# Mutating an antibody Fv against an ArsR family regulator

The target is a bacterial ArsR family transcriptional regulator.

Target sequence: MRPLTHPSTDDVSLEAILHALSDPVRMAIYAELEHADGPQSCTRFATALERGIPKSTLSQHFRVLREAGLVHSERQGVEMRNTSRRADIDRRFPGLLDAIMSAYRQQMGERSTPAS

Starting Fv, with VH and VL each numbered sequentially: VH: QVQLQQSGPRLVRPSQTLSLTCAISGDSVSKSLIAWNWIRQSPSRGLEWLGYTFYYYGWYNDYAVSVKSRITVNPDTSRNQFTLQLNSVTPEDTALYYCARSVLGRTIEYWGQGTLVTVSS VL: QSALTQPASVSGSPGQSITISCTGTSSDVVDINYASWYQQHPDKAPKVLLYYASKRASGVSSRFSGSKSGNTASLTISGLQAEDQADYHCSSLGTEPAYVFGGGTKLTVL

Predicted complex (target, then binder):
């Protein structure tokens, strides 16, 4: 079984973050993890999508997020538990994720975060 | 902003097909990863999610097991709308039907006005 | 036979606080962390009040608050007003069906 690859904070690149979040599935997964209360074995967005796409495709999306430095994954029994690496990305690129997440919520028409 | 306007017949005979339409303004039915839902409400069952369709490099559906053999939800990109078809209806399908929009896998935030459909002879 | 259980009715007097519970039958079937609350007046569509158990939707009065504990979400309405008389529905994400609704709670303001 291959070890999970997580870049160090200093090795996180802007290009990898932008590439990882350029896909609407990966953006939605990341956005849900930002609001999650603790580690998630599978986001509810991902569960809904699994009914329509292959499981291997979804696993690849999580891998891209993990290898870009956006998500920390750890094996817990037969489950994979995922959390956002928000603090690390904020240290590496201050303000970047705030801007991206704000634009994403506006584009999607969500009302879950009323004011800042 | 996003608005959903429903249309369709209010009376359907048993064994026939119930068909309803939901027109969308302020958004696109083909916006990626938006779920276009149908939900019904009756005194005996309350609110009941029936199914949705969404787009992501193609169209996908999910339906509640209770109606899965009889339901179809279809997008219509040319008219910017989506439809419900429920086959072989019985009087137990009498309900107030809503269309609704959510981001896939998230809270339903936008509801149509509702269409009361009666199934009787 | 919903996977989410609500009381059928609650009542309160103007100015009081009331709480409506919504309990999942199993965390494997419904995830209460994603609980939502809707207010529905007669002849109107449901209107979302709360998401993620406790976050208020845009434009919703701070008199509406939510919490969760274990497999139960709670909606609290403080400073009860006559216009709060309505049906209140909880919902959450489930395994089957994808959206689960409670049976609804009729709130009467006396």
């Amino acid at each position: 079984m291959r070890p999970l690859t997580h870049p160090s904070t200093d090795d996180v690149s802007l290009e990898a973050i932008l590439h990882a979040l350029s896909d609407p599935v990966r953006m939605a997964i990341y956005a849900e993890l930002e609001h999650a209360d603790g580690p998630q074995s599978c986001t509810r967005f991902a569960t809904a999508l699994e009914r329509g796409i292959p499981k291997s495709t979804l696993s690849q999306h999580f891998r891209v997020l993990r290898e870009a430095g956006l998500v920390h994954s750890e094996r817990q029994g037969v489950e994979m538990r995922n959390t956002s690496r928000r603090a690390d990305i904020d240290r590496r690129f201050p303000g970047l994720l705030d801007a991206i997440m704000s634009a994403y919520r506006q584009q999607m028409g969500e009302r879950s975060t009323p004011a800042s | 902003q996003v608005q959903l306007q429903q249309s369709g017949p209010r009376l359907v005979r048993p064994s026939q097909t119930l068909s309803l339409t939901c027109a969308i303004s302020g958004d696109s039915v083909s916006k990626s990863l938006i779920a276009w839902n149908w939900i019904r409400q009756s005194p005996s069952r309350g609110l009941e999610w029936l199914g949705y369709t969404f787009y992501y490099y193609g169209w996908y559906n999910d339906y509640a097991v209770s109606v899965k053999s009889r339901i179809t939800v279809n997008p219509d990109t040319s008219r910017n709308q989506f439809t419900l078809q429920l086959n072989s209806v019985t009087p137990e399908d009498t309900a107030l039907y809503y269309c609704a929009r959510s981001v896939l896998g998230r809270t339903i935030e936008y509801w149509g006005q509702g269409t009361l459909v009666t199934v009787s002879s | 036979q919903s996977a989410l259980t609500q009381p059928a009715s609650v009542s309160g007097s103007p100015g009081q606080s009331i709480t409506i519970s919504c309990t999942g039958t199993s965390s494997d079937v419904v995830d209460i962390n994603y609980a939502s609350w809707y207010q529905q007046h007669p002849d109107k569509a449901p209107k979302v009040l709360l998401y993620y158990a406790s976050k208020r939707a845009s434009g919703v009065s701070s008199r509406f608050s939510g919490s969760k504990s274990g497999n139960t979400a709670s909606l609290t309405i403080s400073g009860l007003q006559a216009e709060d008389q309505a049906d209140y529905h909880c919902s959450s994400l489930g395994t089957e069906p994808a959206y689960v609704f409670g049976g609804g709670t009729k709130l009467t303001v006396l």

All structures and binding outcomes described here come from computation, and none has been measured.

1. The first mutant carries VH R106S, in CDR-H3, and the predicted effect is strongly negative. In the starting design, VH Arg106 forms a hydrogen bond to the backbone of target Ala28 and a salt bridge with target Glu110, linking parts of the target that lie far apart in sequence. Serine has neither the reach nor the charge to do this, and the mutant cannot be placed reliably on the target. The long, cationic side chain therefore appears to anchor the complex. The starting design remains the incumbent, the best design so far and the one on which the next mutation is made.

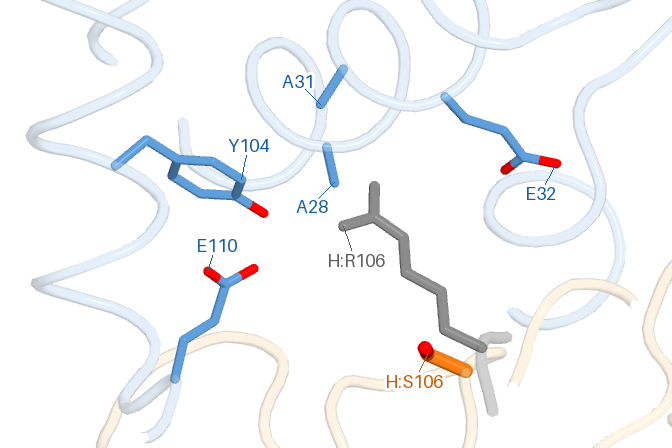
VH R106S is shown with the old side chain in gray, the new one in orange, and target Ala28, Ala31, Glu32, Tyr104 and Glu110 in blue. Each close-up shows one of several predicted models, with close polar atoms joined by dashes; the discussion ignores those that don't recur across predictions.

2. VL Y52A, in CDR-L2, is predicted to be very harmful. VL Tyr52 rests against target His35, whereas the alanine only grazes target Gln40, and the Fv shifts its position. The changes extend to the other chain: VH Lys31 and VH Arg101 lose their hydrogen bonds to the backbone of target Gln107 and Met108, respectively. VH Arg101 bonds to the backbone of target Arg111 instead, but VH Lys31 now lies near that arginine's like charge. The aromatic ring probably helps set the orientation of the whole Fv, and the incumbent keeps it.

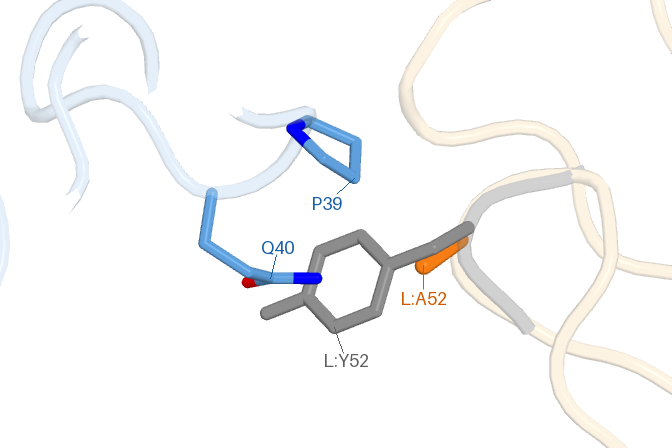
VL Y52A is shown near target Pro39 and Gln40, with the earlier binder superimposed on the new pose.

3. For VH Y56S, in CDR-H2, the predicted effect is large and negative. VH Tyr56 makes a hydrogen bond to target Asp23 and lies against target Pro24, Val25 and Ile53. Tyrosine suits such a mixed site because it combines a broad nonpolar ring with a polar tip. Serine keeps a hydroxyl, but presumably holds it too close to the backbone and leaves the hydrophobic patch uncovered. No dependable binding arrangement emerges for this mutant, and it is set aside.

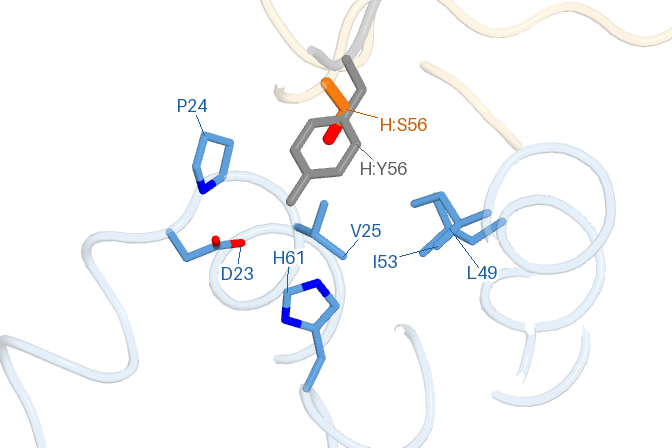
VH Y56S is shown among target Asp23, Pro24, Val25, Leu49, Ile53 and His61.

4. Also in CDR-H2, VH Y60K is predicted to be helpful. VH Tyr60 contacts target Gly52 and Ile53, while the lysine touches only Gly52. The mutation exchanges a rigid ring for a flexible, charged chain that is well suited to solvent, but it adds no interaction with the target, so the contacts do not explain the gain. This mutant becomes the incumbent.

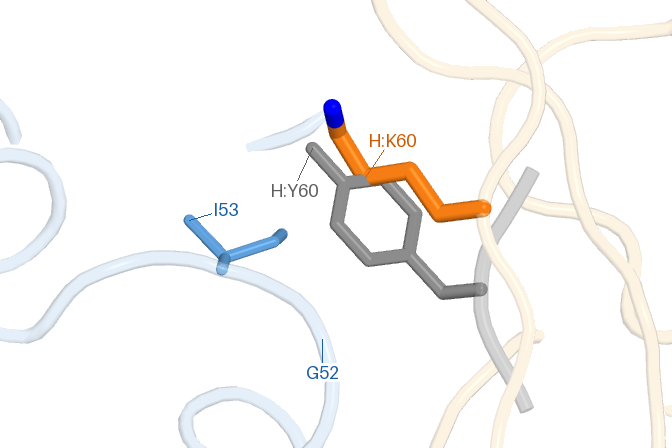
VH Y60K is shown beside target Gly52 and Ile53.

5. The mutation VL A98Y, in CDR-L3, has a negative predicted effect. VL Ala98 sits against target Arg51. The tyrosine preserves that contact and also reaches target Ala48, touching it and hydrogen bonding to its backbone, while VL Asp31 gains a salt bridge with target Arg44. However, VL Tyr34 loses its packing against target Phe45, and target Arg44 loses its contact with VL Leu93 and its hydrogen bond with VL Thr95. Accommodating the large ring may cost the neighboring residues more than the new contacts return. The mutation is not carried forward.

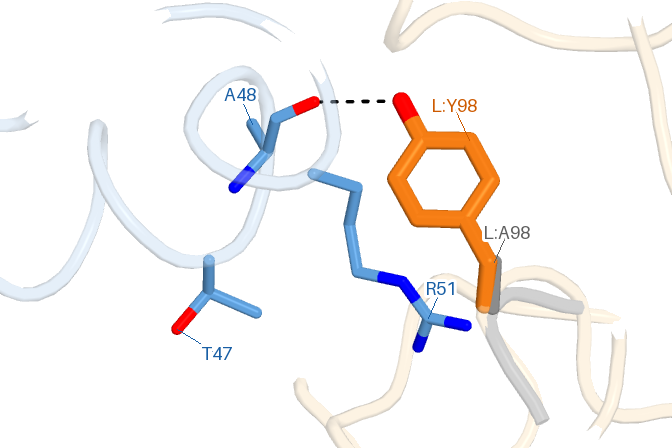
VL A98Y is shown with target Thr47, Ala48 and Arg51.

6. With VL Y34L, in CDR-L1, the predicted effect is positive. In the incumbent, VL Tyr34 hydrogen bonds to the backbone of target Ser41 and Phe45 and leans on target Arg44 and Phe45. Leucine retains only the contact with Arg44. The surroundings also adjust: VH Leu104 meets target Ile53 and VL Asn33 meets target Arg44, while that arginine loses its packing with VL Asp31 and VL Leu93 and a hydrogen bond with the backbone of VL Ser27. A smaller, nonpolar side chain may let the loops settle more favorably, although so mixed a set of changes does not establish the cause. The new incumbent carries VH Y60K and VL Y34L.

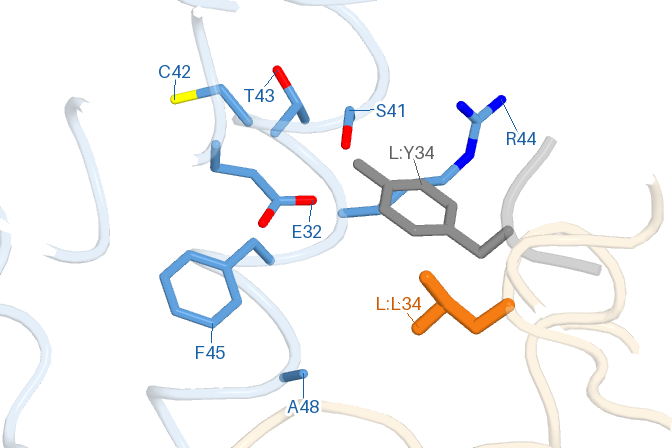
VL Y34L is shown with target Glu32, Ser41, Arg44, Phe45 and Ala48 among the surrounding residues.

7. VL E96W, in CDR-L3, is predicted to be severely harmful. VL Glu96 forms a salt bridge with target Arg51, which the tryptophan scarcely reaches. Some contacts appear elsewhere, including VH Arg106 with target Glu32 and VL Ser58 with target Arg111, but VH Leu104 parts from target Ile53 and VL Asn33 no longer rests on target Arg44. The likeliest reading is that this site depends on charge pairing, for which aromatic bulk is a poor substitute. The incumbent stands.

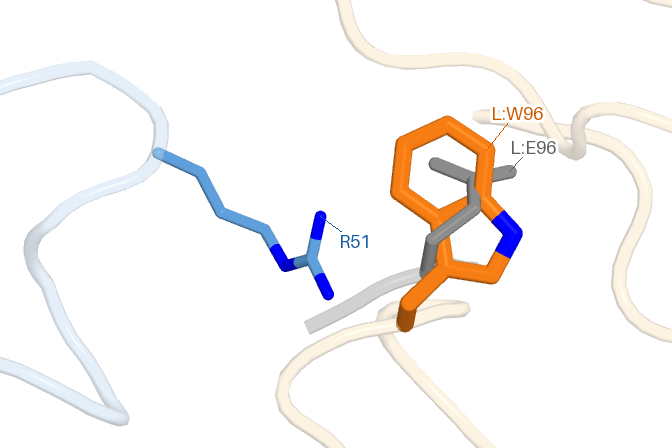
VL E96W is shown next to target Arg51.

8. At the end of CDR-H3, VH Y110T is predicted to be harmless, with no clear benefit. VH Tyr110 donates a hydrogen bond to the backbone of target Gly109, and the threonine makes no consistent contact with the target. The bond thus seems to contribute little, perhaps because water can satisfy this loop backbone equally well. With nothing gained, the incumbent retains its tyrosine.

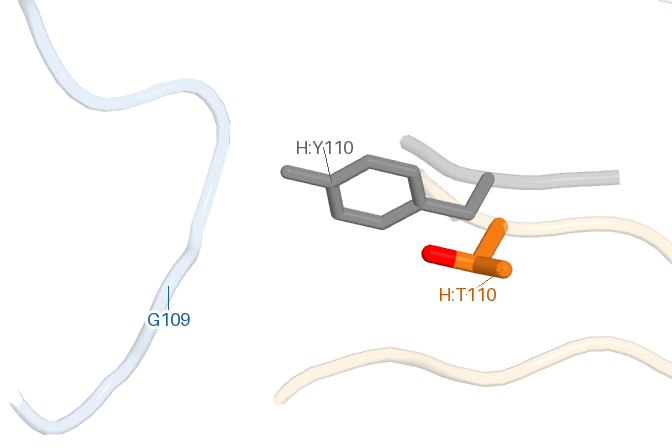
VH Y110T is shown alongside target Gly109.

9. The next mutant carries VH S32Y, in CDR-H1, and its predicted effect is strongly negative. Serine and tyrosine both touch target Pro24, so the added bulk finds no new partner. Farther away, VL Lys68 gains a salt bridge with target Asp37, but packing is lost between VH Leu104 and target Ile53, VH Arg106 and target Phe45, and VL Asn33 and target Arg44. A large residue here plausibly disturbs the seating of the other loops. VH Ser32 stays.

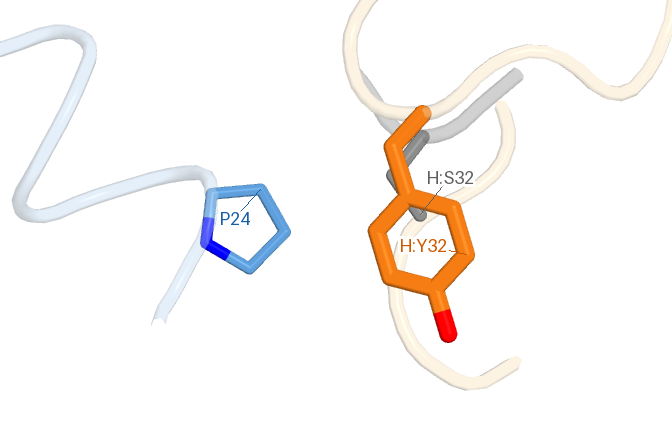
VH S32Y is shown beside target Pro24.

10. For VL N33G, in CDR-L1, the predicted effect is about neutral. VL Asn33 lies against target Arg44 and hydrogen bonds to it. Glycine, which lacks a side chain, makes only marginal contact, but VL Asp31 now packs against the same arginine. This neighbor may compensate for the loss, making the asparagine dispensable. The incumbent is unchanged.

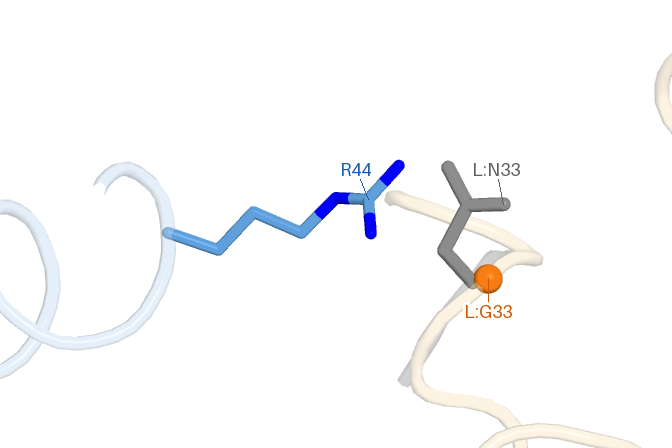
VL N33G is shown with target Arg44, the earlier binder being overlaid on the new pose.

11. VL A98P, in CDR-L3, is predicted to be harmless but no better than the incumbent. Proline touches target Arg51 just as alanine does, and no other contact changes. Taken with mutant 5, this suggests that the position accepts compact, nonpolar residues more readily than a large aromatic one. The alanine is retained.

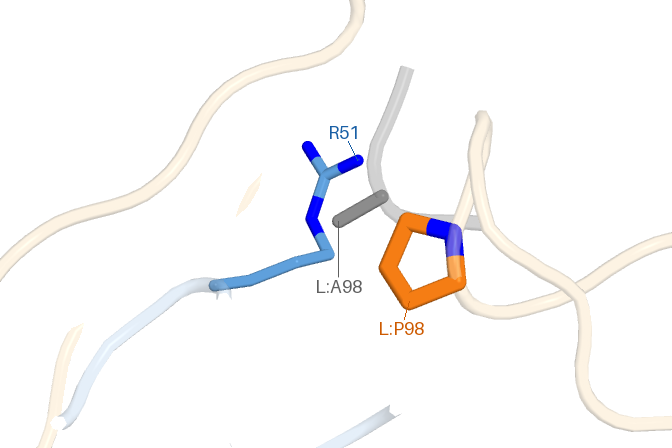
VL A98P is shown near target Arg51.

12. The CDR-L2 mutation VL Y52A is now made in the presence of VH Y60K and VL Y34L, and it is again predicted to be very harmful. In this incumbent, VL Tyr52 rests on target Glu32 and hydrogen bonds to it, whereas alanine has no lasting contact. VH Arg106 also loses its hydrogen bond to the backbone of target Ala28 and its contact with target Phe45, and VH Leu104 separates from target Ile53. Removing the ring disrupts CDR-H3 contacts in both backgrounds, which strengthens the inference that it supports the wider interface. The mutation is again discarded.

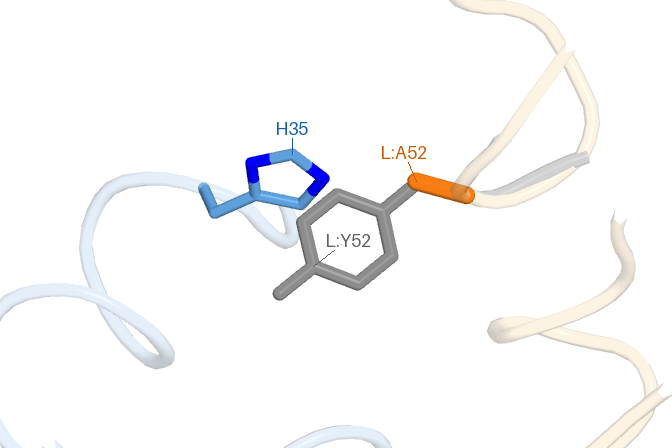
VL Y52A is shown by target His35, with the earlier binder superimposed on the new pose.

13. In CDR-H2, VH Y57R has a positive predicted effect. VH Tyr57 hydrogen bonds to target Asp23, and the arginine replaces this bond with a salt bridge. There are possible costs, since VH Arg57 lies near the positive charge of target Arg26, and VH Glu109 now approaches the negative charge of target Glu110. The pairing with the aspartate apparently outweighs these repulsions. VH Y57R joins the mutations in the incumbent.

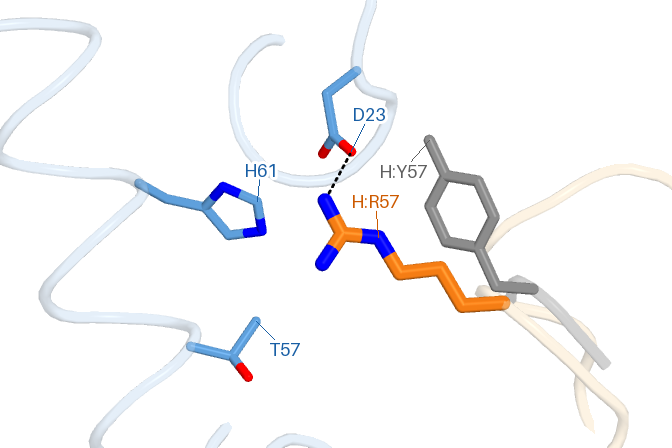
VH Y57R is shown with target Asp23, Thr57 and His61.

14. At the adjacent CDR-H2 position, VH Y56A is predicted to be highly harmful. In the incumbent, VH Tyr56 hydrogen bonds to target Asp23 and His61 and nestles against target Asp23, Pro24, Val25 and Ile53. Alanine sustains none of these interactions. The Fv shifts, and VH Val103 and VH Arg106 lose contact with target Glu110 and Phe45, respectively. VH Arg57 escapes the like charge of target Arg26, but any relief seems minor beside the losses. As with serine in mutant 3, a small residue appears unable to fill this site, and the incumbent keeps its tyrosine.

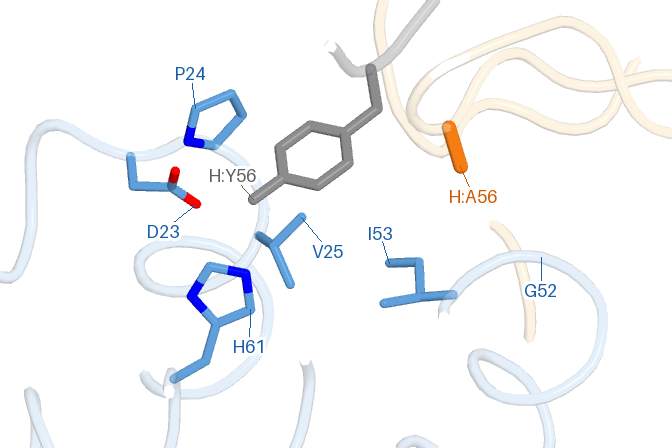
VH Y56A is shown among target Asp23, Pro24, Val25, Gly52, Ile53 and His61.

The best design overall is mutant 13, which combines VH Y57R, VH Y60K and VL Y34L. It is predicted to be far better than the starting Fv, and its interface is modelled with confidence.

Final sequence: VH: QVQLQQSGPRLVRPSQTLSLTCAISGDSVSKSLIAWNWIRQSPSRGLEWLGYTFYYRGWKNDYAVSVKSRITVNPDTSRNQFTLQLNSVTPEDTALYYCARSVLGRTIEYWGQGTLVTVSS VL: QSALTQPASVSGSPGQSITISCTGTSSDVVDINLASWYQQHPDKAPKVLLYYASKRASGVSSRFSGSKSGNTASLTISGLQAEDQADYHCSSLGTEPAYVFGGGTKLTVL

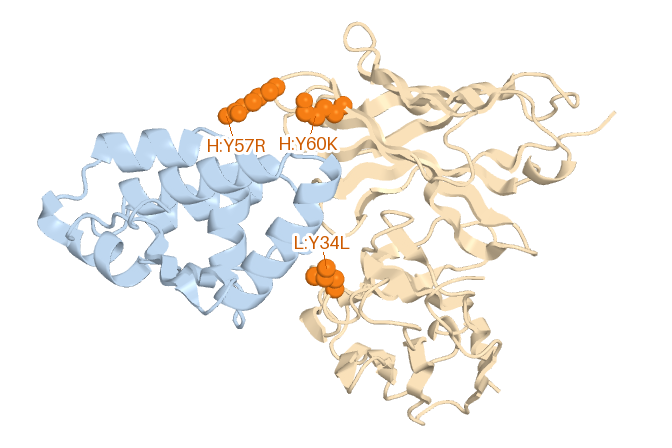
The whole final complex is shown with the target in pale blue, the Fv in pale orange, and the side chains changed by VH Y57R, VH Y60K and VL Y34L as orange spheres.

For this target, the predictions favor aromatic anchors combined with well-placed complementary charges. VH Tyr56 covers the patch formed by target Pro24, Val25 and Ile53 while bonding to target Asp23 and His61, and VL Tyr52 engages target Glu32 and His35. Among the charged residues, VH Arg106 pairs with target Glu32 and Glu110, and VL Glu96 with target Arg51. Every replacement tried at these binder positions is predicted to be very harmful.

Around them, the predictions prefer arginine at VH 57, opposite target Asp23, along with lysine at VH 60 and leucine at VL 34, in each case over tyrosine. The reasons for the last two preferences are uncertain. VH 110 tolerates threonine and VL 33 tolerates glycine, although each change gives up a hydrogen bond. Compact residues are favored at VH 32 and VL 98: serine at the former, and alanine or proline at the latter. On these predictions, the changes to avoid are shortening the aromatic anchors, removing the charges at VH 106 and VL 96, and adding bulk that unsettles contacts elsewhere in the interface.